A binder for this site on a bacterial YdhG-like domain-containing protein faces a chemically mixed surface. Tryptophan, phenylalanine and tyrosine rings lie among serines, asparagines and lysines, spread over several strands and their surrounding loops. Covering the rings means displacing water from their polar neighbours too, and the binder has to balance the two effects.

The target sequence is: MAGRTSNTVAKVRKKTATQPAAAEPKLLSGGNPQIAKGYGDAPVQAYIAAIPGWKSAVGRRLDALITRTVPGVNKAVKWNSPLYGIEGQGWFLSVHCFTKYVKVAFFRGASLNPLPPGHSKQKEVRYFDIREDDEIDEAQLAAWVEQASRLPGERM

The starting design, a helical minibinder of 66 residues, is: MSLREQFEALERRVEASGDPLLRARIRFIGMLVEDLADIDDEAEEADVENLRAINKELKEEVDARQ

Predicted structure:
């Protein structure tokens, strides 16, 4: 029925023709990108660009929100996950693209106010999971990001 | 070997190593593994296979240090 209209992928691929994105990441079934570990904005942008469908738009929104909330934020991709952190302080947030949802993890989530809703078995960690068609409260998310950026982070 | 079994075996090796960086890394992978384990019968096969690859990546680091 509608699957053929998503062929707009061809337009995106035309823009990569000037430099072969031979590094276009492989996808596992279900669409989680496999991106080599890398520091900086470029590997994070490659990860987001490789996400299929609605999750790519969520990835772009998250990246833009985090970047404007924490100017100069450090970025990396490790363990097939974008990481956001502060130089000398560590990583405060990760993003992981599961087949049916995008998970935002706050490594010191138990210290955020209000508490993010997703529980982890790791007592300090809280999640904010985004599923298709969720409304994203960007003001609340930015407030969590700002708070998290001031807390001690994790090494990876 | 199941993903859970693979992860738990690696976790024991990391704990025995006493390496705080490896501990932080295994805790990160543990977040992803435990998320799927909470709904084992409902876990998407693609997500499980992705986590196997991630776990293997850390295992290779641990192996290289031994």
């Amino acid at each position: 029925m509608a699957g053929r209209t998503s062929n707009t992928v061809a337009k995106v691929r035309k823009k990569t023709a000037t430099q072969p994105a031979a590094a276009e990441p492989k996808l596992l079934s279900g669409g989680n990108p496999q991106i080599a570990k890398g520091y900086g904005d470029a590997p994070v942008q490659a990860y987001i660009a490789a996400i299929p469908g609605w999750k790519s738009a969520v990835g772009r929104r998250l990246d833009a929100l985090i970047t404007r909330t924490v100017p100069g934020v450090n970025k990396a991709v490790k363990w097939n996950s974008p990481l956001y952190g502060i130089e000398g302080q560590g990583w405060f947030l990760s993003v992981h693209c599961f087949t049916k949802y995008v998970k935002v993890a706050f490594f010191r989530g138990a210290s955020l106010n209000p508490l993010p809703p997703g529980h982890s078995k790791q007592k300090e960690v809280r999640y904010f999971d985004i599923r298709e068609d969720d409304e994203i409260d960007e003001a609340q998310l930015a407030a969590w990001v700002e708070q998290a950026s001031r807390l001690p982070g994790e090494r990876m | 070997m199941s993903l859970r079994e693979q992860f738990e075996a690696l976790e024991r090796r990391v704990e025995a190593s006493g390496d705080p960086l490896l501990r932080a890394r295994i805790r990160f992978i543990g977040m992803l593994v435990e998320d799927l384990a909470d709904i084992d019968d409902e876990a998407e096969e693609a997500d499980v296979e992705n986590l196997r690859a991630i776990n293997k990546e850390l295992k290779e680091e641990v192996d290289a240090r031994q």

Every structure here is computed, and every effect on binding is estimated from those models rather than measured. Each variant makes one or more swaps in the current lead, the best design up to that point.

The first swap is L21F, in the binder's second helix, where Leu21 rests against the target's Arg155. The predicted call is that it reduces binding, so the starting design remains the current lead. Phe21 still meets Arg155, but the binder's Arg25 loses its hydrogen bond to the backbone of target Met156. The larger ring may disturb the fit nearby.

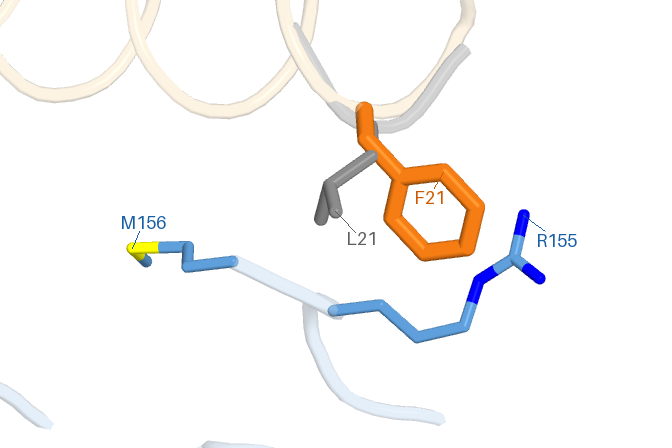
The L21F swap beside target Arg155 and Met156, with the old side chain in gray, the new one in orange and target residues in blue. The close-ups each come from a single predicted structure, whose polar contacts are dashed; the description keeps to bonds found in a majority of the models.

Next come L32Y, D47E and L58A together. Leu32, in the second helix, touches the target's His96 and Phe98. In the third, Asp47 touches target Phe98 and hydrogen bonds to Thr99, while Leu58 lies against target Trp79. With these swaps, the binder's predicted hold loosens sharply. Tyr32 gains a hydrogen bond to target Ser94, but Glu47 gives up Thr99 and Ala58 falls short of Trp79. Those losses could outweigh the gain, though no single swap can be blamed.

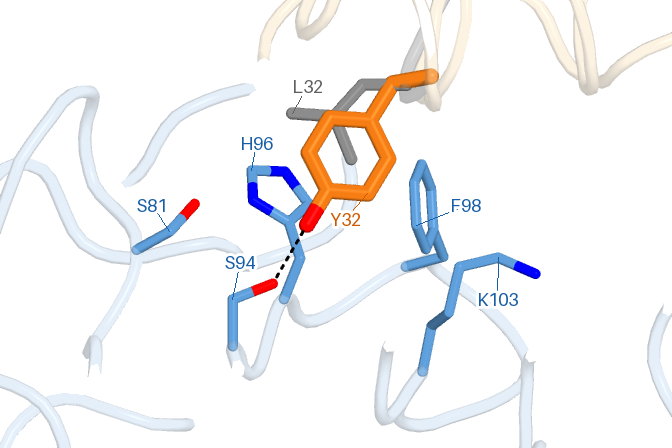
L32Y among target Ser81, Ser94, His96, Phe98 and Lys103.

D35S replaces a second-helix aspartate that forms a salt bridge with the target's Lys103, hydrogen bonds to Tyr101 and sits near Asp129. Computationally, this variant binds more favorably, and it becomes the current lead. Ser35 hydrogen bonds to Lys103 and tucks against target Phe98. A small, neutral, polar side chain plausibly keeps the lysine engaged while escaping repulsion from Asp129.

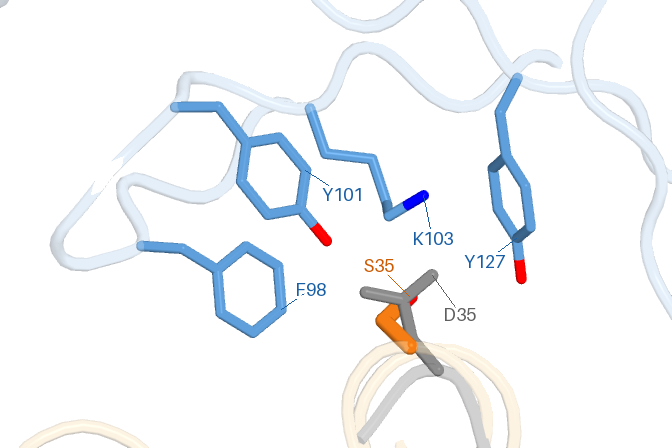
D35S with target Phe98, Tyr101, Lys103 and Tyr127.

E44P alters the binder loop before the third helix, where Glu44 touches target Thr99 and pairs with Lys100. Engineered into the current lead, it leaves predicted binding about the same and is not kept. Pro44 retains only the Thr99 contact, suggesting that the salt bridge adds little, as is common for charge pairs exposed to water.

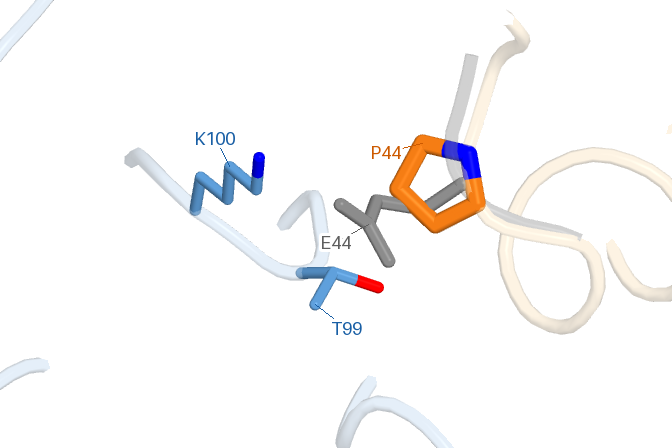
E44P beside target Thr99 and Lys100.

S35L puts a leucine where serine touches the target's Phe98 and hydrogen bonds to Lys103. The prediction is a large reduction in binding. Leu35 contacts both residues and target Tyr101 as well, but its side chain cannot make the hydrogen bond. Pressing a bulky hydrocarbon against a charged lysine probably costs more than the added contact returns.

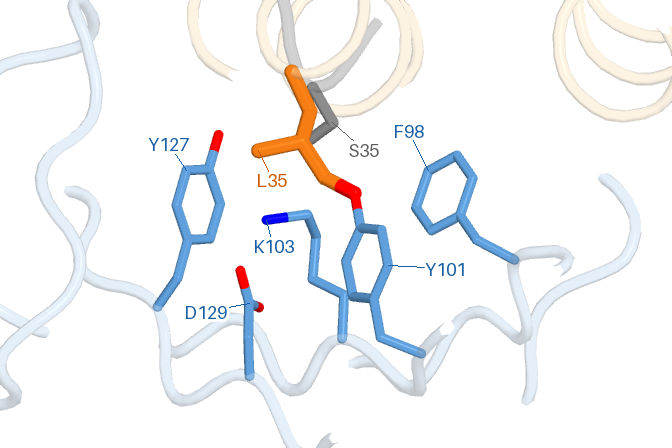
S35L among target Phe98, Tyr101, Lys103, Tyr127 and Asp129.

E57Y changes a third-helix glutamate that pairs with the target's Lys37 and leans on Trp79. With this swap, the modelled hold is essentially unchanged, and Glu57 stays. Tyr57 keeps the tryptophan contact without the salt bridge, but the binder also shifts on the target, making the local trade hard to judge.

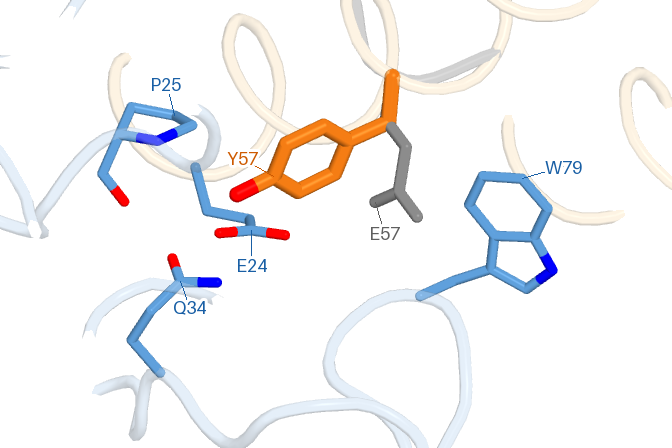
E57Y, with the old binder laid onto the new pose, near target Glu24, Pro25, Gln34 and Trp79.

Another variant combines R25H, I39Q and N50V. Arg25, in the second helix, touches target Trp79 and bonds to the Met156 backbone, while the binder's loop residue Ile39 has no lasting contact. Asn50, in the third helix, touches target Leu28 and Asn32 and hydrogen bonds to Asn80 and His96. In the computed comparison, this variant binds better and takes over as the current lead, carrying all three swaps alongside D35S.

His25 now hydrogen bonds to Trp79 while still touching Met156, and the binder's Ile29 also reaches the tryptophan. Gln39 only grazes target Phe98 and Tyr101. Val50 fits against target Leu28, Asn32 and Asn80 without the old hydrogen bonds. A compact histidine may suit the tryptophan better than arginine, and valine is easier to remove from water than asparagine, but their contributions cannot be separated.

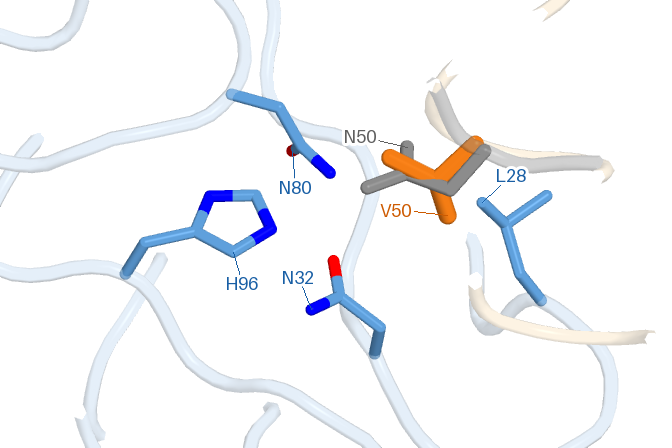
N50V with target Leu28, Asn32, Asn80 and His96.

Q6A, E44P and R65K follow. Gln6 and Arg65, in the first and third helices, do not regularly meet the target, whereas Glu44 engages target Thr99 and Lys100. Built into the current lead, the set is predicted to preserve binding and is not adopted. Pro44 again touches only Thr99, and Ala6 and Lys65 stay off the interface, consistent with the earlier proline result.

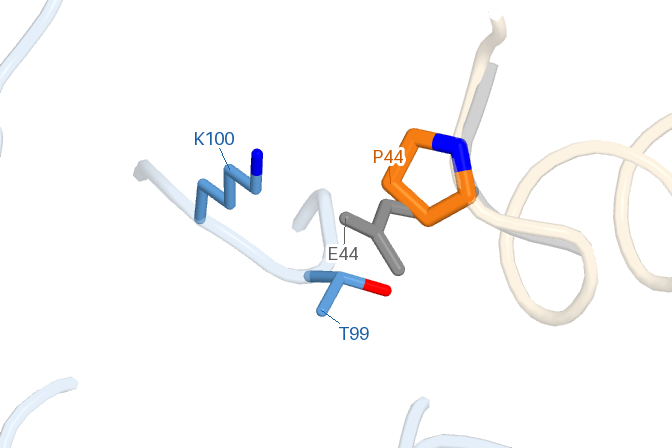
The E44P swap in this set, with target Thr99 and Lys100.

E44P next appears with L21F and D63R. In the current lead, Leu21 touches target Met156, Glu44 pairs with target Lys100, and third-helix Asp63 has no stable partner on the target. The predicted call is weaker binding. Pro44 keeps target Thr99, while neither Phe21 nor Arg63 settles against the target. L21F is the likeliest cause, since it also hurt alone, although D63R could contribute.

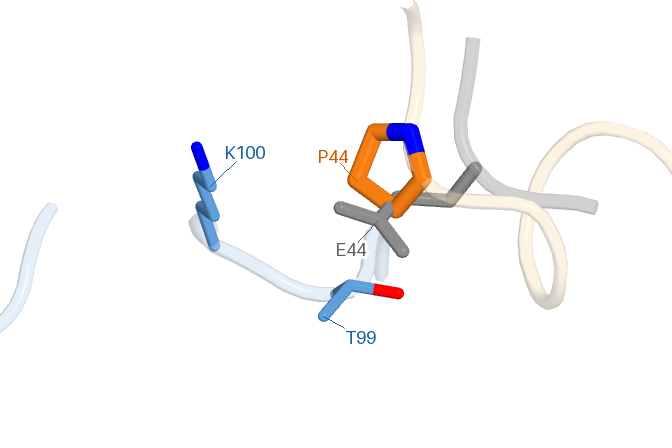
Binder position 44 changing from glutamate to proline near target Thr99 and Lys100.

F28Y, D47E and E61L span both contacting helices. Phe28, in the second, nestles among the target's Trp79, Ser81, Leu83, Ser94, Phe107 and Met156. In the third, Asp47 bonds to target Thr99 and Glu61 pairs with target Lys37. With these swaps, the predicted grip loosens. Tyr28 hydrogen bonds to both serines but leaves Leu83, Glu47 loses its footing, and Leu61 merely brushes Trp79. Both variants containing D47E lose its Thr99 bonds, hinting that glutamate is too long here, though neither isolates it.

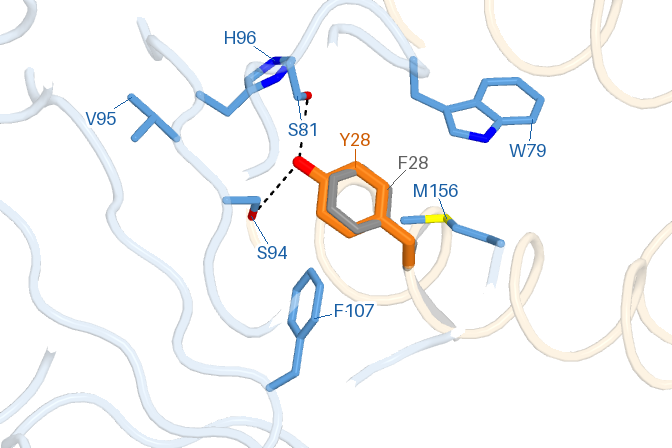
F28Y surrounded by target residues including Trp79, Ser81, Ser94, Phe107 and Met156.

L21P, E57S and E61D replace the leucine beside target Met156 and both glutamates that pair with target Lys37. Computationally, the variant compares unfavorably with the current lead. Pro21 makes no lasting contact, and Ser57 and Asp61 only skim target Trp79. Losing both salt bridges may matter, as may placing a proline, which lacks a backbone hydrogen bond donor, in a helix.

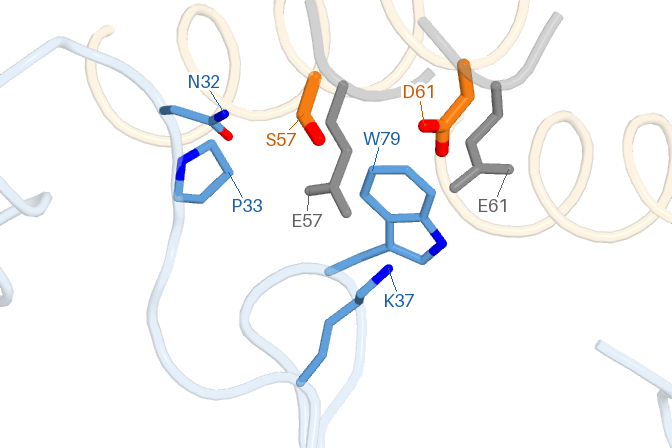
E57S and E61D near target Asn32, Pro33, Lys37 and Trp79.

E44P then returns alone, replacing the glutamate beside target Thr99 and Lys100. Introduced into the current lead, it roughly preserves predicted binding, and Glu44 is retained. Proline once more keeps Thr99 and releases Lys100, so this loop position appears tolerant.

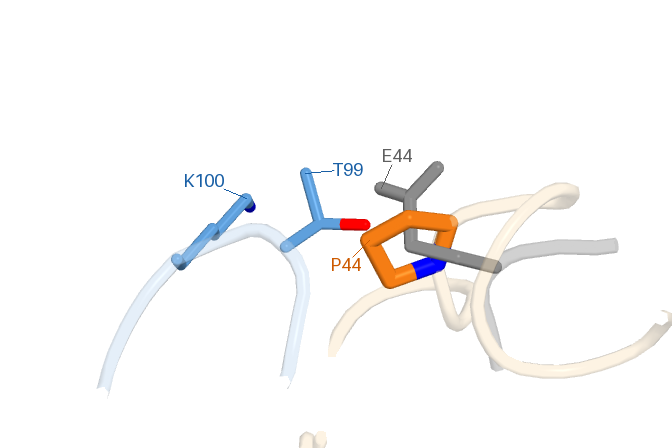
E44P as a single swap next to target Thr99 and Lys100.

E11K reverses a charge in the first helix, where Glu11 has no regular contact with the target. The prediction is no real effect on binding, and the swap is left behind. Lys11 finds no partner either. The binder's Glu44 loses target Thr99 and Lys100 in this model, another sign that those contacts may be dispensable.

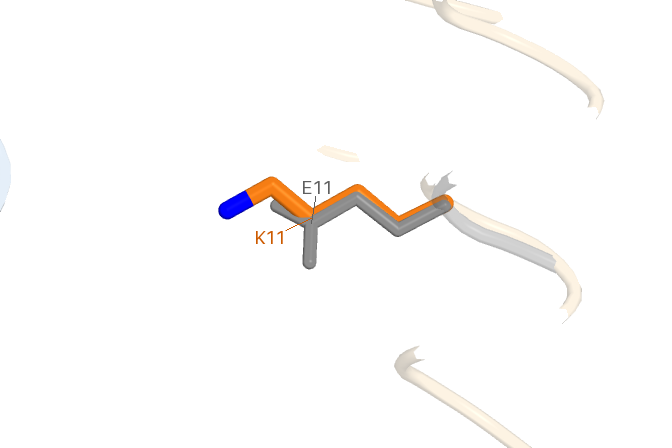
E11K, with no target residue close enough to be drawn.

E34A, E44L and E57G remove three glutamates. Glu34, in the second helix, hydrogen bonds to the target's Ser120, Tyr127 and Lys121 backbone, while Glu44 and Glu57 pair with target Lys100 and Lys37. With these swaps, the computed hold slackens. Ala34 and Leu44 lose steady contact, and Gly57 hardly reaches target Trp79. Other swaps at 44 and 57 were tolerated, so suspicion falls on Glu34's missing bonds, though glycine could also destabilize the third helix.

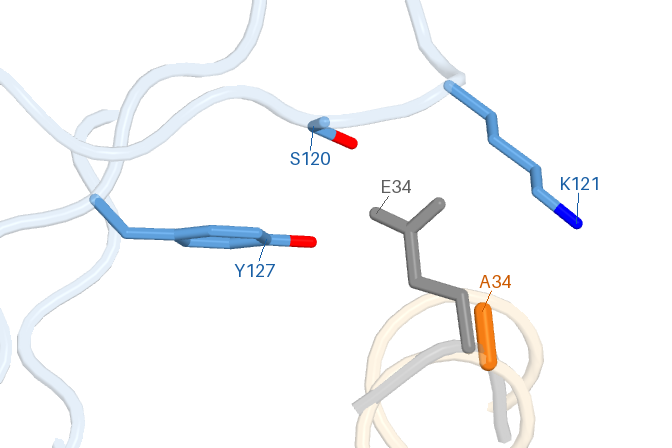
E34A beside target Ser120, Lys121 and Tyr127.

S35I revisits the serine that touches target Phe98 and hydrogen bonds to Lys103. In the model, this variant binds less favorably than the current lead. Ile35 touches both and reaches target Tyr127, but the hydrogen bond is gone. As with leucine, extra nonpolar contact seems a poor substitute.

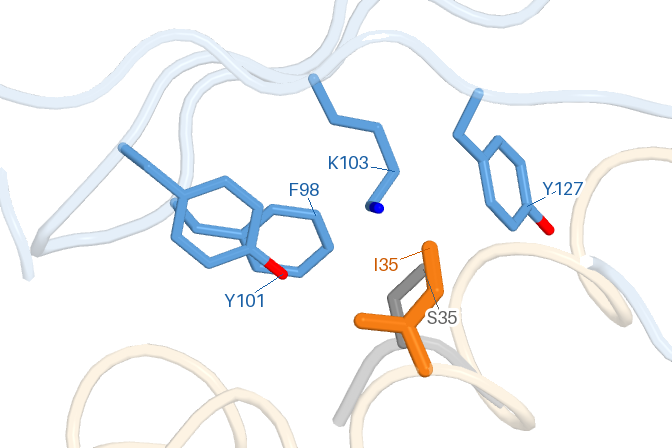
S35I with target Phe98, Tyr101, Lys103 and Tyr127.

S35L is now tried in the current lead, again replacing the hydroxyl that bonds to target Lys103. The swap is predicted to loosen binding greatly. Leu35 lies against target Phe98, Lys103 and Tyr127 with no hydrogen bond. The same outcome in two backgrounds strengthens the inference that this spot favors something small and polar.

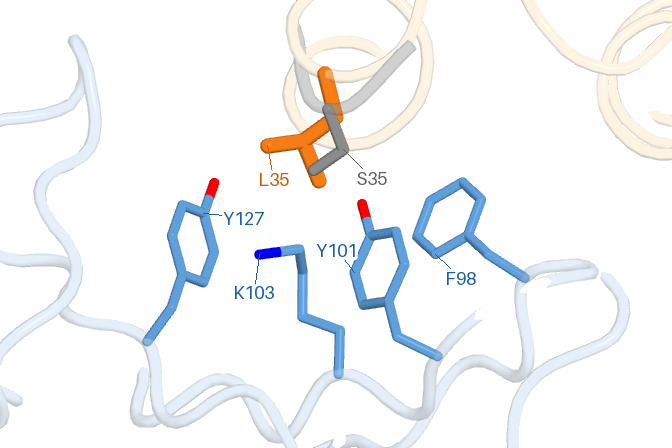
S35L beside target Phe98, Tyr101, Lys103 and Tyr127.

V50L enlarges the third-helix valine that sits against target Leu28, Asn32 and Asn80. The predicted call is little change in binding, so valine stays. Leu50 trades Leu28 for target Gln34, and the binder's Asp47 gains a hydrogen bond to Asn32. There appears to be room for either aliphatic side chain.

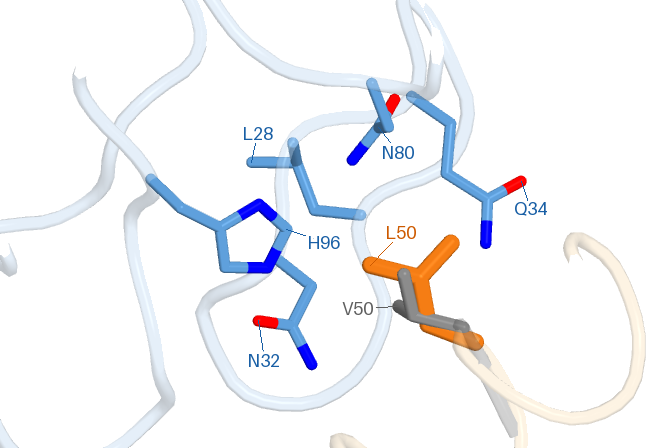
V50L among target Leu28, Asn32, Gln34, Asn80 and His96.

A24M, R27K and E34D all fall in the second helix. Ala24 touches target Glu154 and Met156, Arg27 contacts target Gln122 and forms a salt bridge with Glu154, and Glu34 bonds to target Ser120, Lys121 and Tyr127. With this trio, the predicted hold becomes far looser. Met24 only grazes target Arg155, Lys27 keeps just a backbone hydrogen bond to Gln122, and Asp34 scarcely reaches Lys121. The binder's His25 also loses its hydrogen bond to target Trp79. Conserving charge does not conserve reach or shape, and methionine may crowd its neighbours, but the share of each swap is unknown.

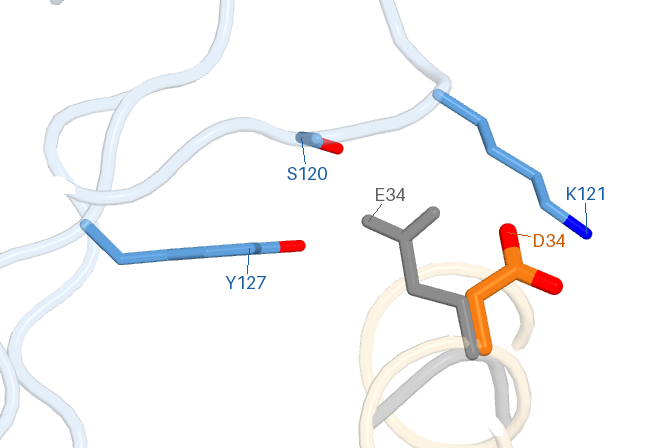
E34D near target Ser120, Lys121 and Tyr127.

E60D shortens a third-helix glutamate with no persistent target contact. Computationally, the variant binds comparably to the current lead, which stays in place. Asp60 is also off the interface, which probably explains the indifference.

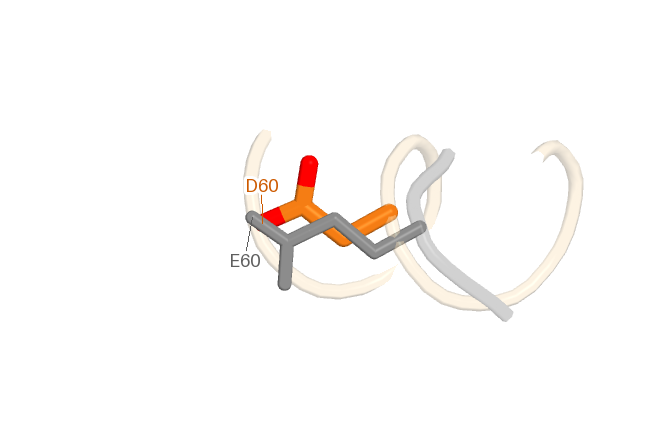
E60D, with no target residue near enough to show.

The best design overall carries R25H, D35S, I39Q and N50V. It is predicted to bind far better than the start, with a confidently modelled interface.

Its sequence is: MSLREQFEALERRVEASGDPLLRAHIRFIGMLVESLADQDDEAEEADVEVLRAINKELKEEVDARQ

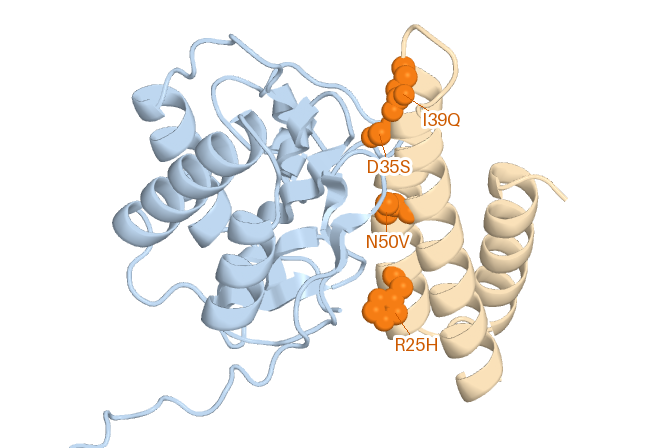
The whole final complex, with the target in pale blue, the binder in pale orange and side chains that differ from the start as orange spheres.

For this target, the predictions favor a largely nonpolar center bordered by polar side chains of well-matched length. The binder's Phe28 and Met31 cover the patch around target Phe107, while its His25, Ile29, Ile54 and Leu58 gather around target Trp79. The clearest preference is at binder position 35, where a small, neutral hydrogen bonding partner for target Lys103 does better than aspartate, leucine or isoleucine. Position 21 prefers leucine to phenylalanine, and position 50 accepts valine or leucine.

On the less direct evidence of combined swaps, the models also favor keeping the binder's Ala24 small, Arg27 paired with target Glu154, Glu34 long enough to reach target Ser120 and Tyr127, Asp47 bonded to target Thr99, and a glutamate at 57 or 61 facing target Lys37. Binder position 44 tolerates proline, and the swaps tried at 6, 11, 60 and 65 make little difference. What the predictions discourage is greasy bulk beside the target's Lys103, and sets of swaps that pull established polar contacts apart, even when the charges stay the same.